Target, a bacterial BrnT family toxin: MTPLQLRFVDNAFKHGVTEDEIWEVFLNRNLSCVIVLYRKSGAEKIYNALGASEAGRYLVIGFVKETERTYRVIHANDMKDFERKRFKKLRHKK

Starting binder, a nanobody (VHH): DVQLVESGGGLVQPGGSLRLSCAASESIVGKYFMAWYRQGPGEQRELVAVIFTRGGTYYADSVKGRFTISRDNAKNMVYLLMSNLRPEDTAVYYCNRIQKEPWGQGTQVTVSS

Modelled complex:
């Protein structure tokens, strides 16, 4: 489900990914993002969205689901090599 | 404070078309993602369409292929062309920067046979 609202922690932007690029990852219809469970921290589940900005920048967006429609973004980075491999593999699933 | 005025709504038969307009009081169109939202009776507000600053678009699955978002940056206007309208498209339609307040009054679209 596409989120209606994103909230950002203070450090979410420290690696040079902009709020607009994060929205583009979630909204990109030409290259749909893939959401995977990244970690459980106590009762809190942390997810990663693997996708691309409109300009084709491959990104990993870490977030917590506060509600079905509200995600709290905790980090955003360019994909590393292993994340690109995973993203390509997941995109090729039926 | 940016003011947003939606217009162009009305009563239309199923299969009909409408063009919604959104006038912003400040020069924000082209600087920010602009979006159309809608809220049907007893429903939560739904994101319908987005136009990105670089011109790309997003559409909710429920309207893809039937609705087209566009803008005129010089006139500070955003538009939503709605085609092949269905009763489930009945809602108050709002435009704004993505995830921003305040909301305008919206424009009512009613699709009824």
């Amino acid at each position: 489900m596409t989120p209606l609202q994103l909230r950002f922690v203070d450090n979410a932007f420290k690696h040079g990914v902009t709020e607009d690029e994060i929205w583009e990852v979630f909204l990109n219809r030409n290259l749909s993002c893939v959401i995977v469970l990244y970690r459980k921290s106590g009762a809190e589940k942390i997810y990663n969205a693997l996708g691309a900005s409109e300009a084709g920048r491959y990104l990993v967006i870490g977030f917590v689901k506060e509600t079905e429609r509200t995600y709290r973004v905790i980090h955003a980075n360019d994909m590393k090599d292993f994340e690109r491999k995973r993203f390509k593999k997941l995109r090729h699933k039926k | 404070d940016v003011q947003l005025v939606e217009s162009g709504g009305g009563l239309v038969q199923p299969g009909g078309s409408l063009r919604l307009s959104c006038a912003a009081s400040e020069s924000i169109v082209g600087k920010y993602f602009m979006a159309w939202y809608r809220q049907g009776p007893g429903e939560q507000r739904e994101l319908v369409a987005v136009i990105f600053t670089r011109g790309g678009t997003y559409y909710a699955d429920s309207v893809k292929g039937r609705f087209t978002i566009s803008r005129d940056n010089a006139k500070n206007m955003v538009y939503l062309l709605m085609s092949n309208l269905r009763p489930e498209d009945t809602a108050v339609y709002y435009c704004n920067r993505i995830q921003k307040e305040p909301w305008g009054q919206g424009t009512q679209v009613t699709v009824s046979s």

The site on the target includes helical residues Asp20, Trp23, Glu24 and Leu27, strand residues Gln5 and Leu6, and loop residues Thr2, Leu4, Arg29 and Glu54. The nanobody meets it with all three CDR loops and some framework. Numbering runs sequentially along each chain, not by an antibody scheme, and mutations are always in the binder. Every structure here is computed, and every statement about binding is inferred from those models, with nothing measured. The running best is initially the starting binder.

How does a design with Phe33Tyr in CDR1 and Gly55Ala and Tyr58Phe in CDR2 fare?

Prediction: It ranks far worse than the start and has no reliable pose. Originally, Phe33 rests against target Asp20, Trp23 and Glu24, Gly55 grazes target Glu54, and Tyr58 lies against target Thr2, Leu27 and Arg29. Moving a hydroxyl from one ring to the other and adding a methyl look like modest changes, but any of them could be responsible.

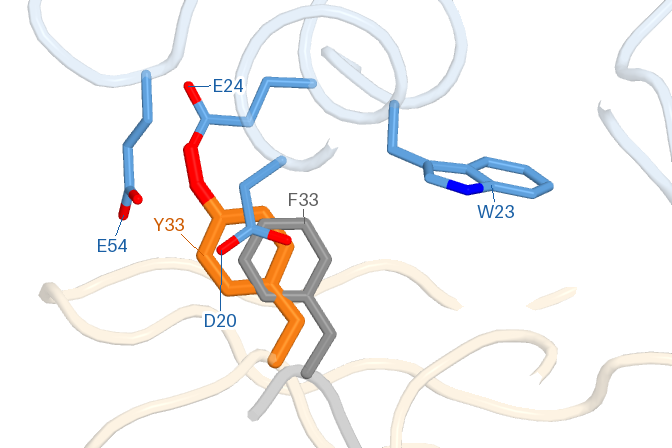
Phe33Tyr near target Asp20, Trp23, Glu24 and Glu54, with the old side chain gray, the new one orange and the target's residues blue. Dashes in these pictures mark polar contacts in a single prediction; a bond that most other predictions lack is treated as absent in the text.

What happens with Arg54Lys in CDR2 and Gln99Met in CDR3?

Prediction: The design comes out far behind, and its placement is uncertain. Binder Arg54 only brushes target Glu54 and Ala55, whereas Gln99 contacts target Gln5, Leu6 and Trp23 and hydrogen-bonds to the Leu6 backbone. Methionine lacks the amide for such a bond, a plausible but untested cause.

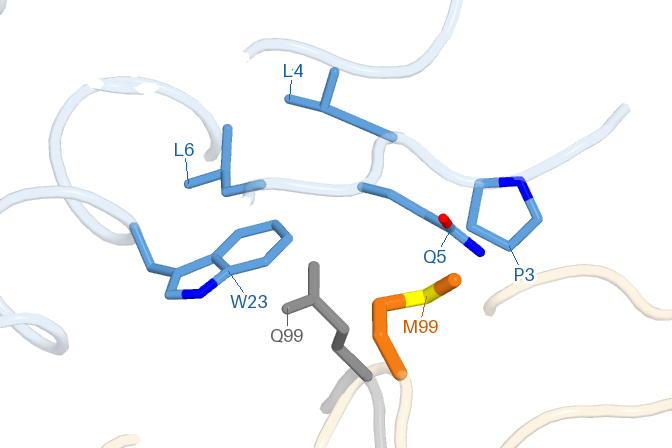
Gln99Met beside target Gln5, Leu6 and Trp23.

What does Tyr58His do on its own?

Prediction: It is deleterious. Histidine keeps contact with target Leu27 and hydrogen-bonds to its backbone, but gives up tyrosine's contacts with target Thr2 and Arg29. The new bond apparently does not repay the surface lost with the smaller ring.

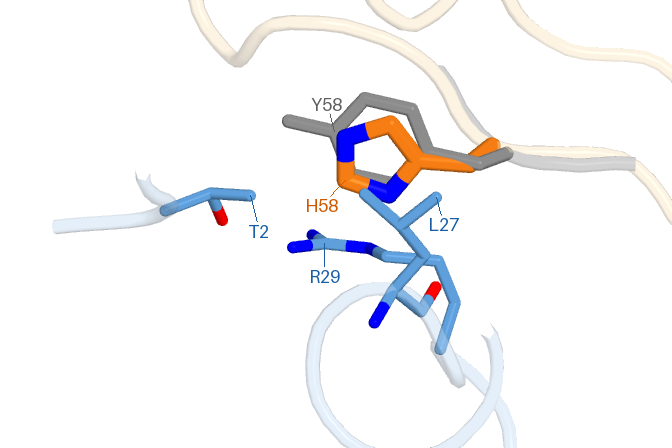
Tyr58His with target Thr2, Leu27 and Arg29.

How do Arg54Ser and Gly56Ser in CDR2 work with Ile98Leu in CDR3?

Prediction: The design scores below the running best. Binder Ser54 gains a hydrogen bond to target Glu54, but Ser56 loses the backbone bond that glycine makes to it. Leu98 sits against target Trp23 as isoleucine does, and binder Phe52 picks up target Glu24. With one bond traded for another, the contacts leave the decline unexplained.

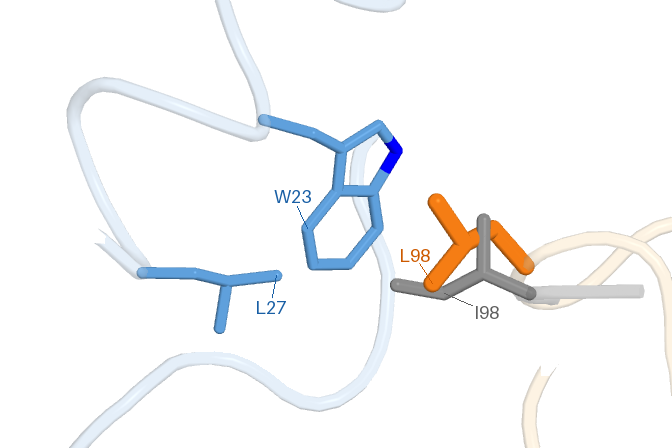
Ile98Leu near target Trp23 and Leu27.

Where do Val50Ala, Gly56Thr and Tyr58Lys, all in CDR2, leave the binder?

Prediction: It falls far behind, with no dependable binding arrangement. Val50 and Tyr58 both cover target Leu27, so alanine and lysine may strip away hydrophobic packing there. Threonine could also disturb the backbone bond from binder position 56 to target Glu54.

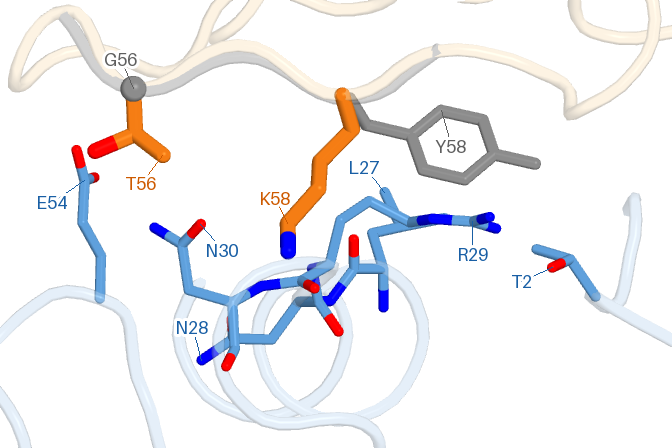
Tyr58Lys and Gly56Thr laid onto the earlier design's pose, near target Leu27, Arg29 and Glu54.

What if Tyr58Lys is paired with Tyr59Arg?

Prediction: This design ranks worse, and the model cannot place it with confidence. Tyr58 packs against target Arg29 and its CDR2 neighbour Tyr59 lightly touches it. Replacing both rings with positive side chains may repel that arginine as well as sacrificing packing.

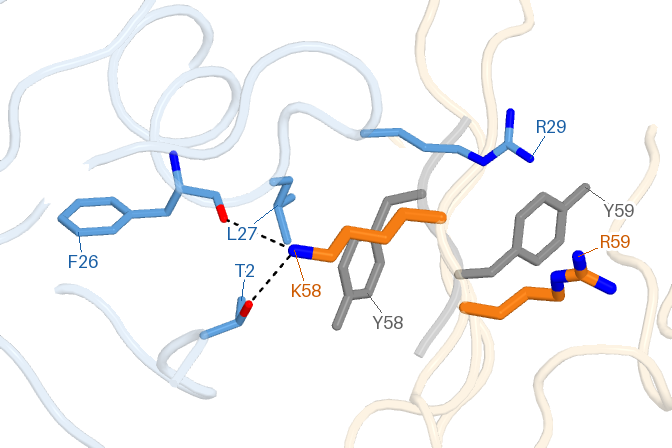
Tyr58Lys and Tyr59Arg by target Thr2, Leu27 and Arg29.

How does CDR2 respond to Phe52Lys with Gly55Arg?

Prediction: The pair is deleterious. Phe52 touches target Leu27 and Glu54, while Lys52 forms a salt bridge with Glu54 and leaves Leu27. Arg55 finds no lasting partner, and binder Gly56 loses its backbone bond to target Glu54. The charge pair seems insufficient to offset these losses.

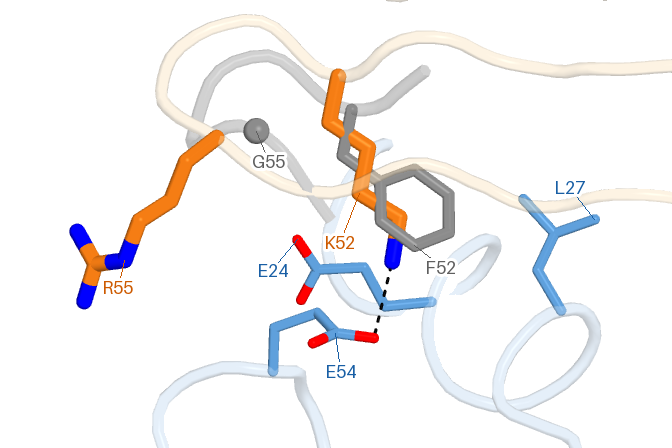
Phe52Lys and Gly55Arg with target Glu24, Leu27 and Glu54.

What comes of combining Phe33Tyr with Phe52Leu?

Prediction: The design scores below the start and yields no trustworthy pose. Tyrosine adds a hydroxyl to the ring by target Asp20, Trp23 and Glu24, while leucine shrinks the side chain between target Leu27 and Glu54. Both designs with Tyr33 so far lack a clear pose, though neither tests it alone.

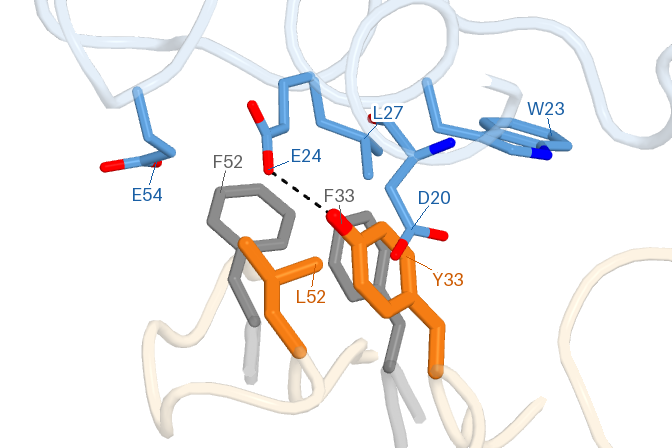
Phe33Tyr and Phe52Leu near target Asp20, Trp23, Glu24, Leu27 and Glu54.

What is the effect of Phe33Ile alone?

Prediction: It comes out ahead and becomes the running best. Isoleucine keeps contact with target Asp20 and Glu24, lets go of Trp23, and gains a backbone hydrogen bond to Asp20. Binder Phe52 now reaches target Glu24, and the backbones of binder Thr53 and Arg54 bond to target Glu54, although framework Tyr37 loses target Leu4. A more compact side chain may let both loops settle closer to the target's acidic residues.

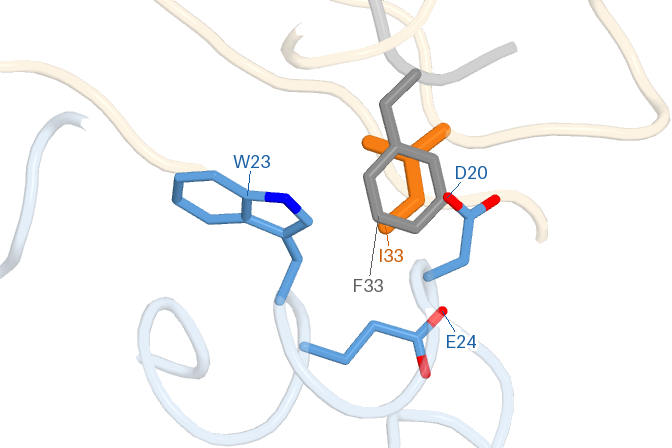
Phe33Ile against target Asp20, Trp23 and Glu24.

With Ile33 carried forward, how does Phe52Trp compare?

Prediction: It ranks worse. Tryptophan touches the same target residues as phenylalanine: Glu24, Leu27 and Glu54. The contacts do not explain the drop, though the larger ring evidently gains no new partner.

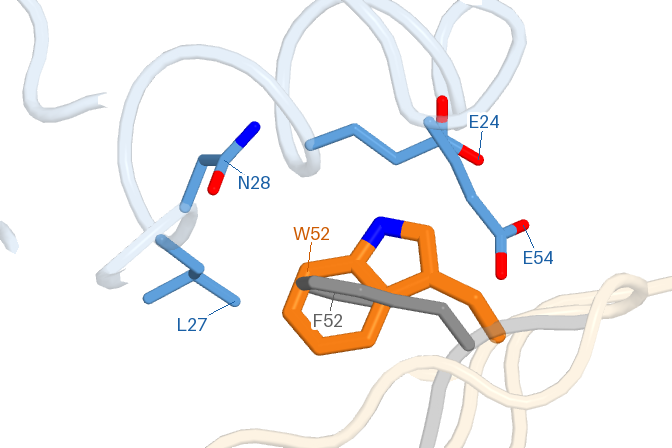
Phe52Trp among target Glu24, Leu27, Asn28 and Glu54.

What about Phe52Tyr together with Gly56Arg?

Prediction: The design scores far below the running best. Tyr52 keeps phenylalanine's contacts and adds a hydrogen bond to the backbone of target Leu27. Arg56 retains the backbone bond to target Glu54 and also packs against it. Binder Gln44 gains a bond to target Thr2 as Tyr58 loses touch with it. Little here accounts for so large a fall, and extra hydrogen bonds clearly do not guarantee a better prediction.

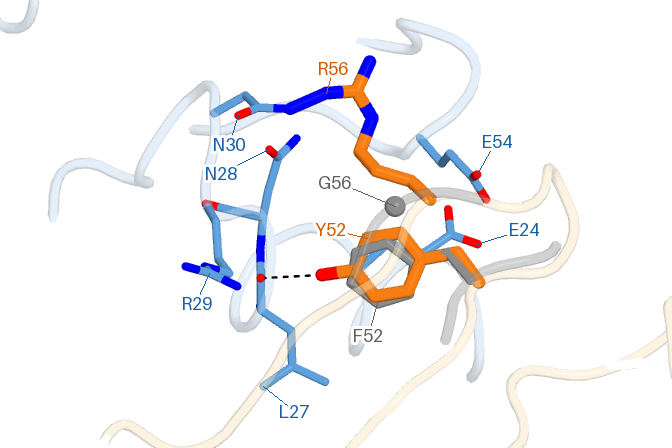
Phe52Tyr and Gly56Arg near target Glu24, Leu27 and Glu54.

How does a design carrying Gly56Tyr and Tyr59Gly rank?

Prediction: It comes out behind. Tyr56 leans on target Glu54 without glycine's backbone bond, while binder position 59 still only skims target Arg29. Binder Ile33 also loses its bond to target Asp20, and Tyr58 its contact with target Thr2, suggesting a disturbance beyond the mutated residues.

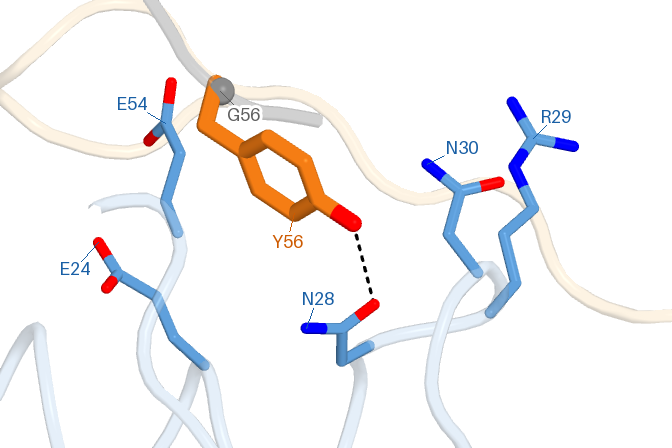
Gly56Tyr near target Asn28, Arg29, Asn30 and Glu54, with the old binder laid onto the new pose.

What follows from Tyr58Trp with Ile98Leu?

Prediction: The combination is deleterious. Trp58 keeps target Leu27 and Arg29 but loses Thr2, and Leu98 still meets target Trp23. Backbone bonds from binder Thr53 and Gly55 to target Glu54 disappear. A looser hold on that glutamate may be the cost, but it cannot be assigned to either mutation.

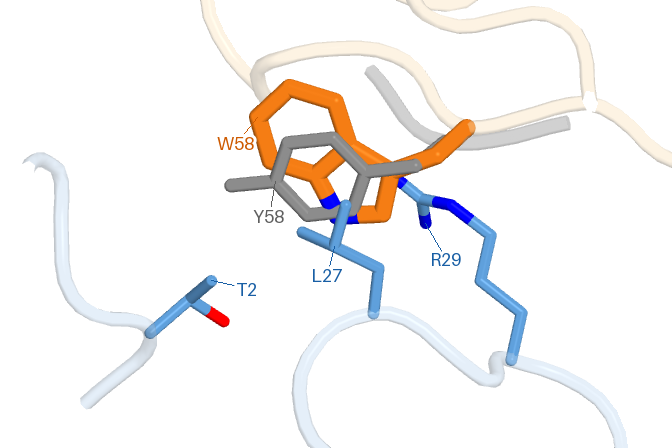
Tyr58Trp beside target Thr2, Leu27 and Arg29.

How do the adjacent CDR1 mutations Tyr32Lys and Ile33Leu perform?

Prediction: The design ranks better, and both pass into the running best. Lys32, like tyrosine, only grazes target Asp20. Leu33 preserves the backbone bond to Asp20 and the packing against target Asp20 and Glu24. The gains appear elsewhere, at target Arg29, which gets a backbone hydrogen bond from binder Tyr59 and a salt bridge from framework Asp61. Lysine may suit the acidic helix, but neither mutation is isolated.

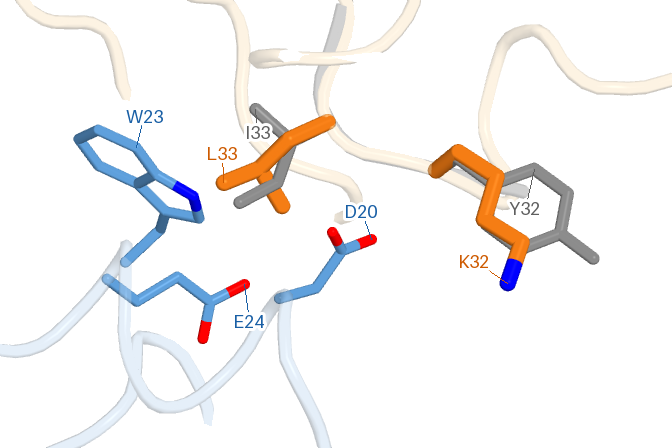
Ile33Leu and Tyr32Lys by target Asp20, Trp23 and Glu24.

What results from Gly56Ile and Tyr58Trp in CDR2 with Glu101Arg in CDR3?

Prediction: This design scores above the running best and replaces it. Ile56 keeps the backbone bond to target Glu54 and adds packing against target Asn30 and Glu54. Trp58 holds target Thr2 and Leu27 and exchanges Arg29 for Leu4, a more hydrophobic partner. Binder position 101 has no steady contact before or after.

Binder Thr53 gains a further bond to target Glu54. Target Arg29 now bonds to binder Thr57 instead of Tyr59 and Asp61, and is no longer near the like charge of binder Lys64. Since Trp58 also appears in an earlier design that falls behind, the credit belongs to the combination.

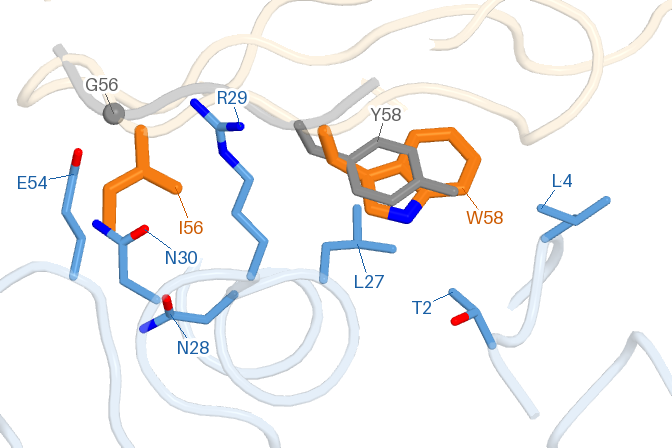
Tyr58Trp and Gly56Ile with target Thr2, Leu4, Leu27, Arg29, Asn30 and Glu54.

On this background, what do Leu33Met, Phe52Tyr and the CDR3 mutation Lys100Met do?

Prediction: They are strongly deleterious together, leaving the pose unresolved. Met100 cannot make lysine's salt bridge with target Glu19. The other mutations alter Leu33, by target Asp20 and Glu24, and Phe52, which now spans target Glu24, Leu27, Asn28 and Glu54. Their separate effects are unknown.

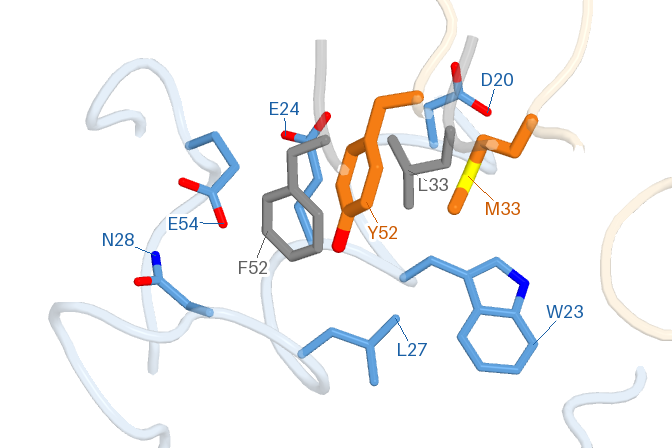
Phe52Tyr and Leu33Met near target Asp20, Glu24, Leu27, Asn28 and Glu54.

How does the binder take Leu33Ile, Phe52His and Thr53Ile?

Prediction: It ranks far worse, and its pose shifts. Ile33 touches target Asp20 and Leu27 but loses Glu24 and the backbone bond. His52 hydrogen-bonds to target Glu24 while leaving Leu27 and Asn28. Ile53, lacking threonine's hydroxyl, has no steady contact. Binder Thr53, Arg54 and Gly55 all forfeit their earlier hydrogen bonds to target Glu54, though Arg54 gains a salt bridge to it. Ile33 is beneficial earlier, so the CDR2 mutations are the likelier cause.

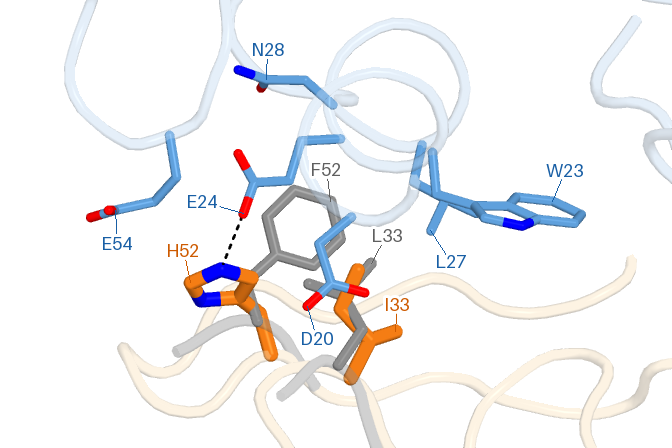
Phe52His and Leu33Ile with target Asp20, Glu24, Leu27 and Glu54.

Where does a design with Leu33Tyr, Val50Ala and Phe52Ile land?

Prediction: It comes out far behind, with no convincing pose. Tyrosine puts a bulky ring back by target Asp20 and Glu24, while the other mutations shrink side chains that cover target Leu27. Crowding in one place and a gap in another could both contribute.

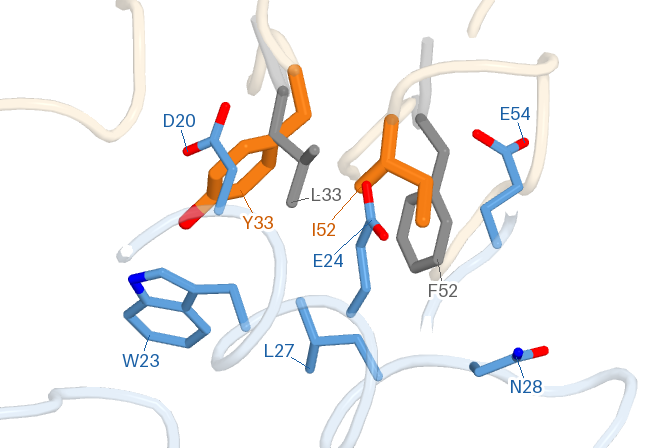
Leu33Tyr and Phe52Ile laid onto the earlier design's pose, near target Asp20, Glu24, Leu27 and Glu54.

What happens in CDR3 with Ile98Leu and Gln99Tyr?

Prediction: The design scores far below the running best and sits differently on the target. Leu98 still meets target Trp23. Tyr99 gives up glutamine's packing on target Gln5 and Trp23 and its bond to the Leu6 backbone, merely skimming target Gln5 through Phe8 and Glu19. Binder Leu33 loses its bond to target Asp20, and Val50 leaves target Leu27. This suggests that glutamine helps anchor the pose, although Ile98Leu is never tested alone.

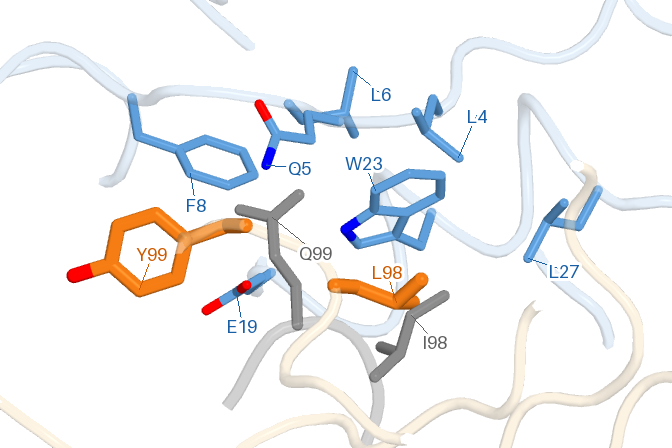
Gln99Tyr and Ile98Leu near target Gln5, Leu6, Phe8, Glu19 and Trp23.

The best design overall carries Tyr32Lys, Phe33Leu, Gly56Ile, Tyr58Trp and Glu101Arg. It ranks far better than the start, with a confidently predicted interface.

Final binder: DVQLVESGGGLVQPGGSLRLSCAASESIVGKKLMAWYRQGPGEQRELVAVIFTRGITWYADSVKGRFTISRDNAKNMVYLLMSNLRPEDTAVYYCNRIQKRPWGQGTQVTVSS

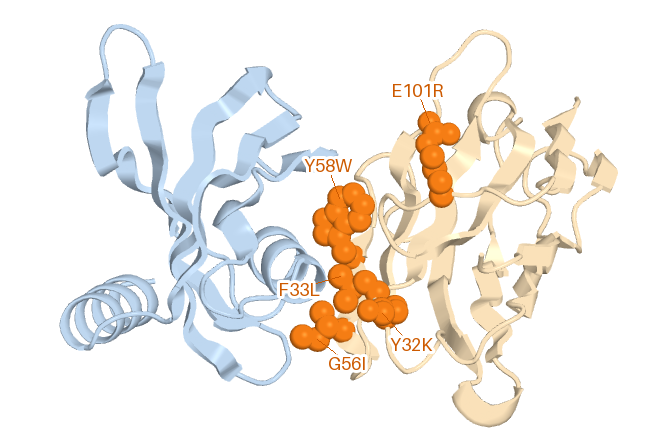
The whole final complex, with the target pale blue, the binder pale orange and the side chains that differ from the start as orange spheres.

Against this target, the predictions favor a compact, branched hydrophobic residue, leucine or isoleucine, at binder position 33, beside target Asp20 and Glu24. They favor covering target Leu27 with binder Val50, Phe52 and a large aromatic at 58. Tryptophan there also reaches target Thr2 and Leu4 when accompanied by Ile56 and Arg101. The favored CDR2 surrounds target Glu54 with backbone hydrogen bonds from positions 53 to 56, helped by Thr53, while Thr57 bonds to target Arg29. In CDR3, the predictions favor keeping Ile98 against target Trp23, the amide of Gln99 at the target Leu6 backbone, and the positive charge of Lys100 by target Glu19.

They disfavor replacing Phe52, putting histidine or lysine at 58, using tyrosine at 33, or removing Gln99. Apart from Phe52Trp and Tyr58His, those warnings rest on combined mutations. Across these designs, a new salt bridge or hydrogen bond is not enough to improve predicted binding when it comes with less packing on target Leu27.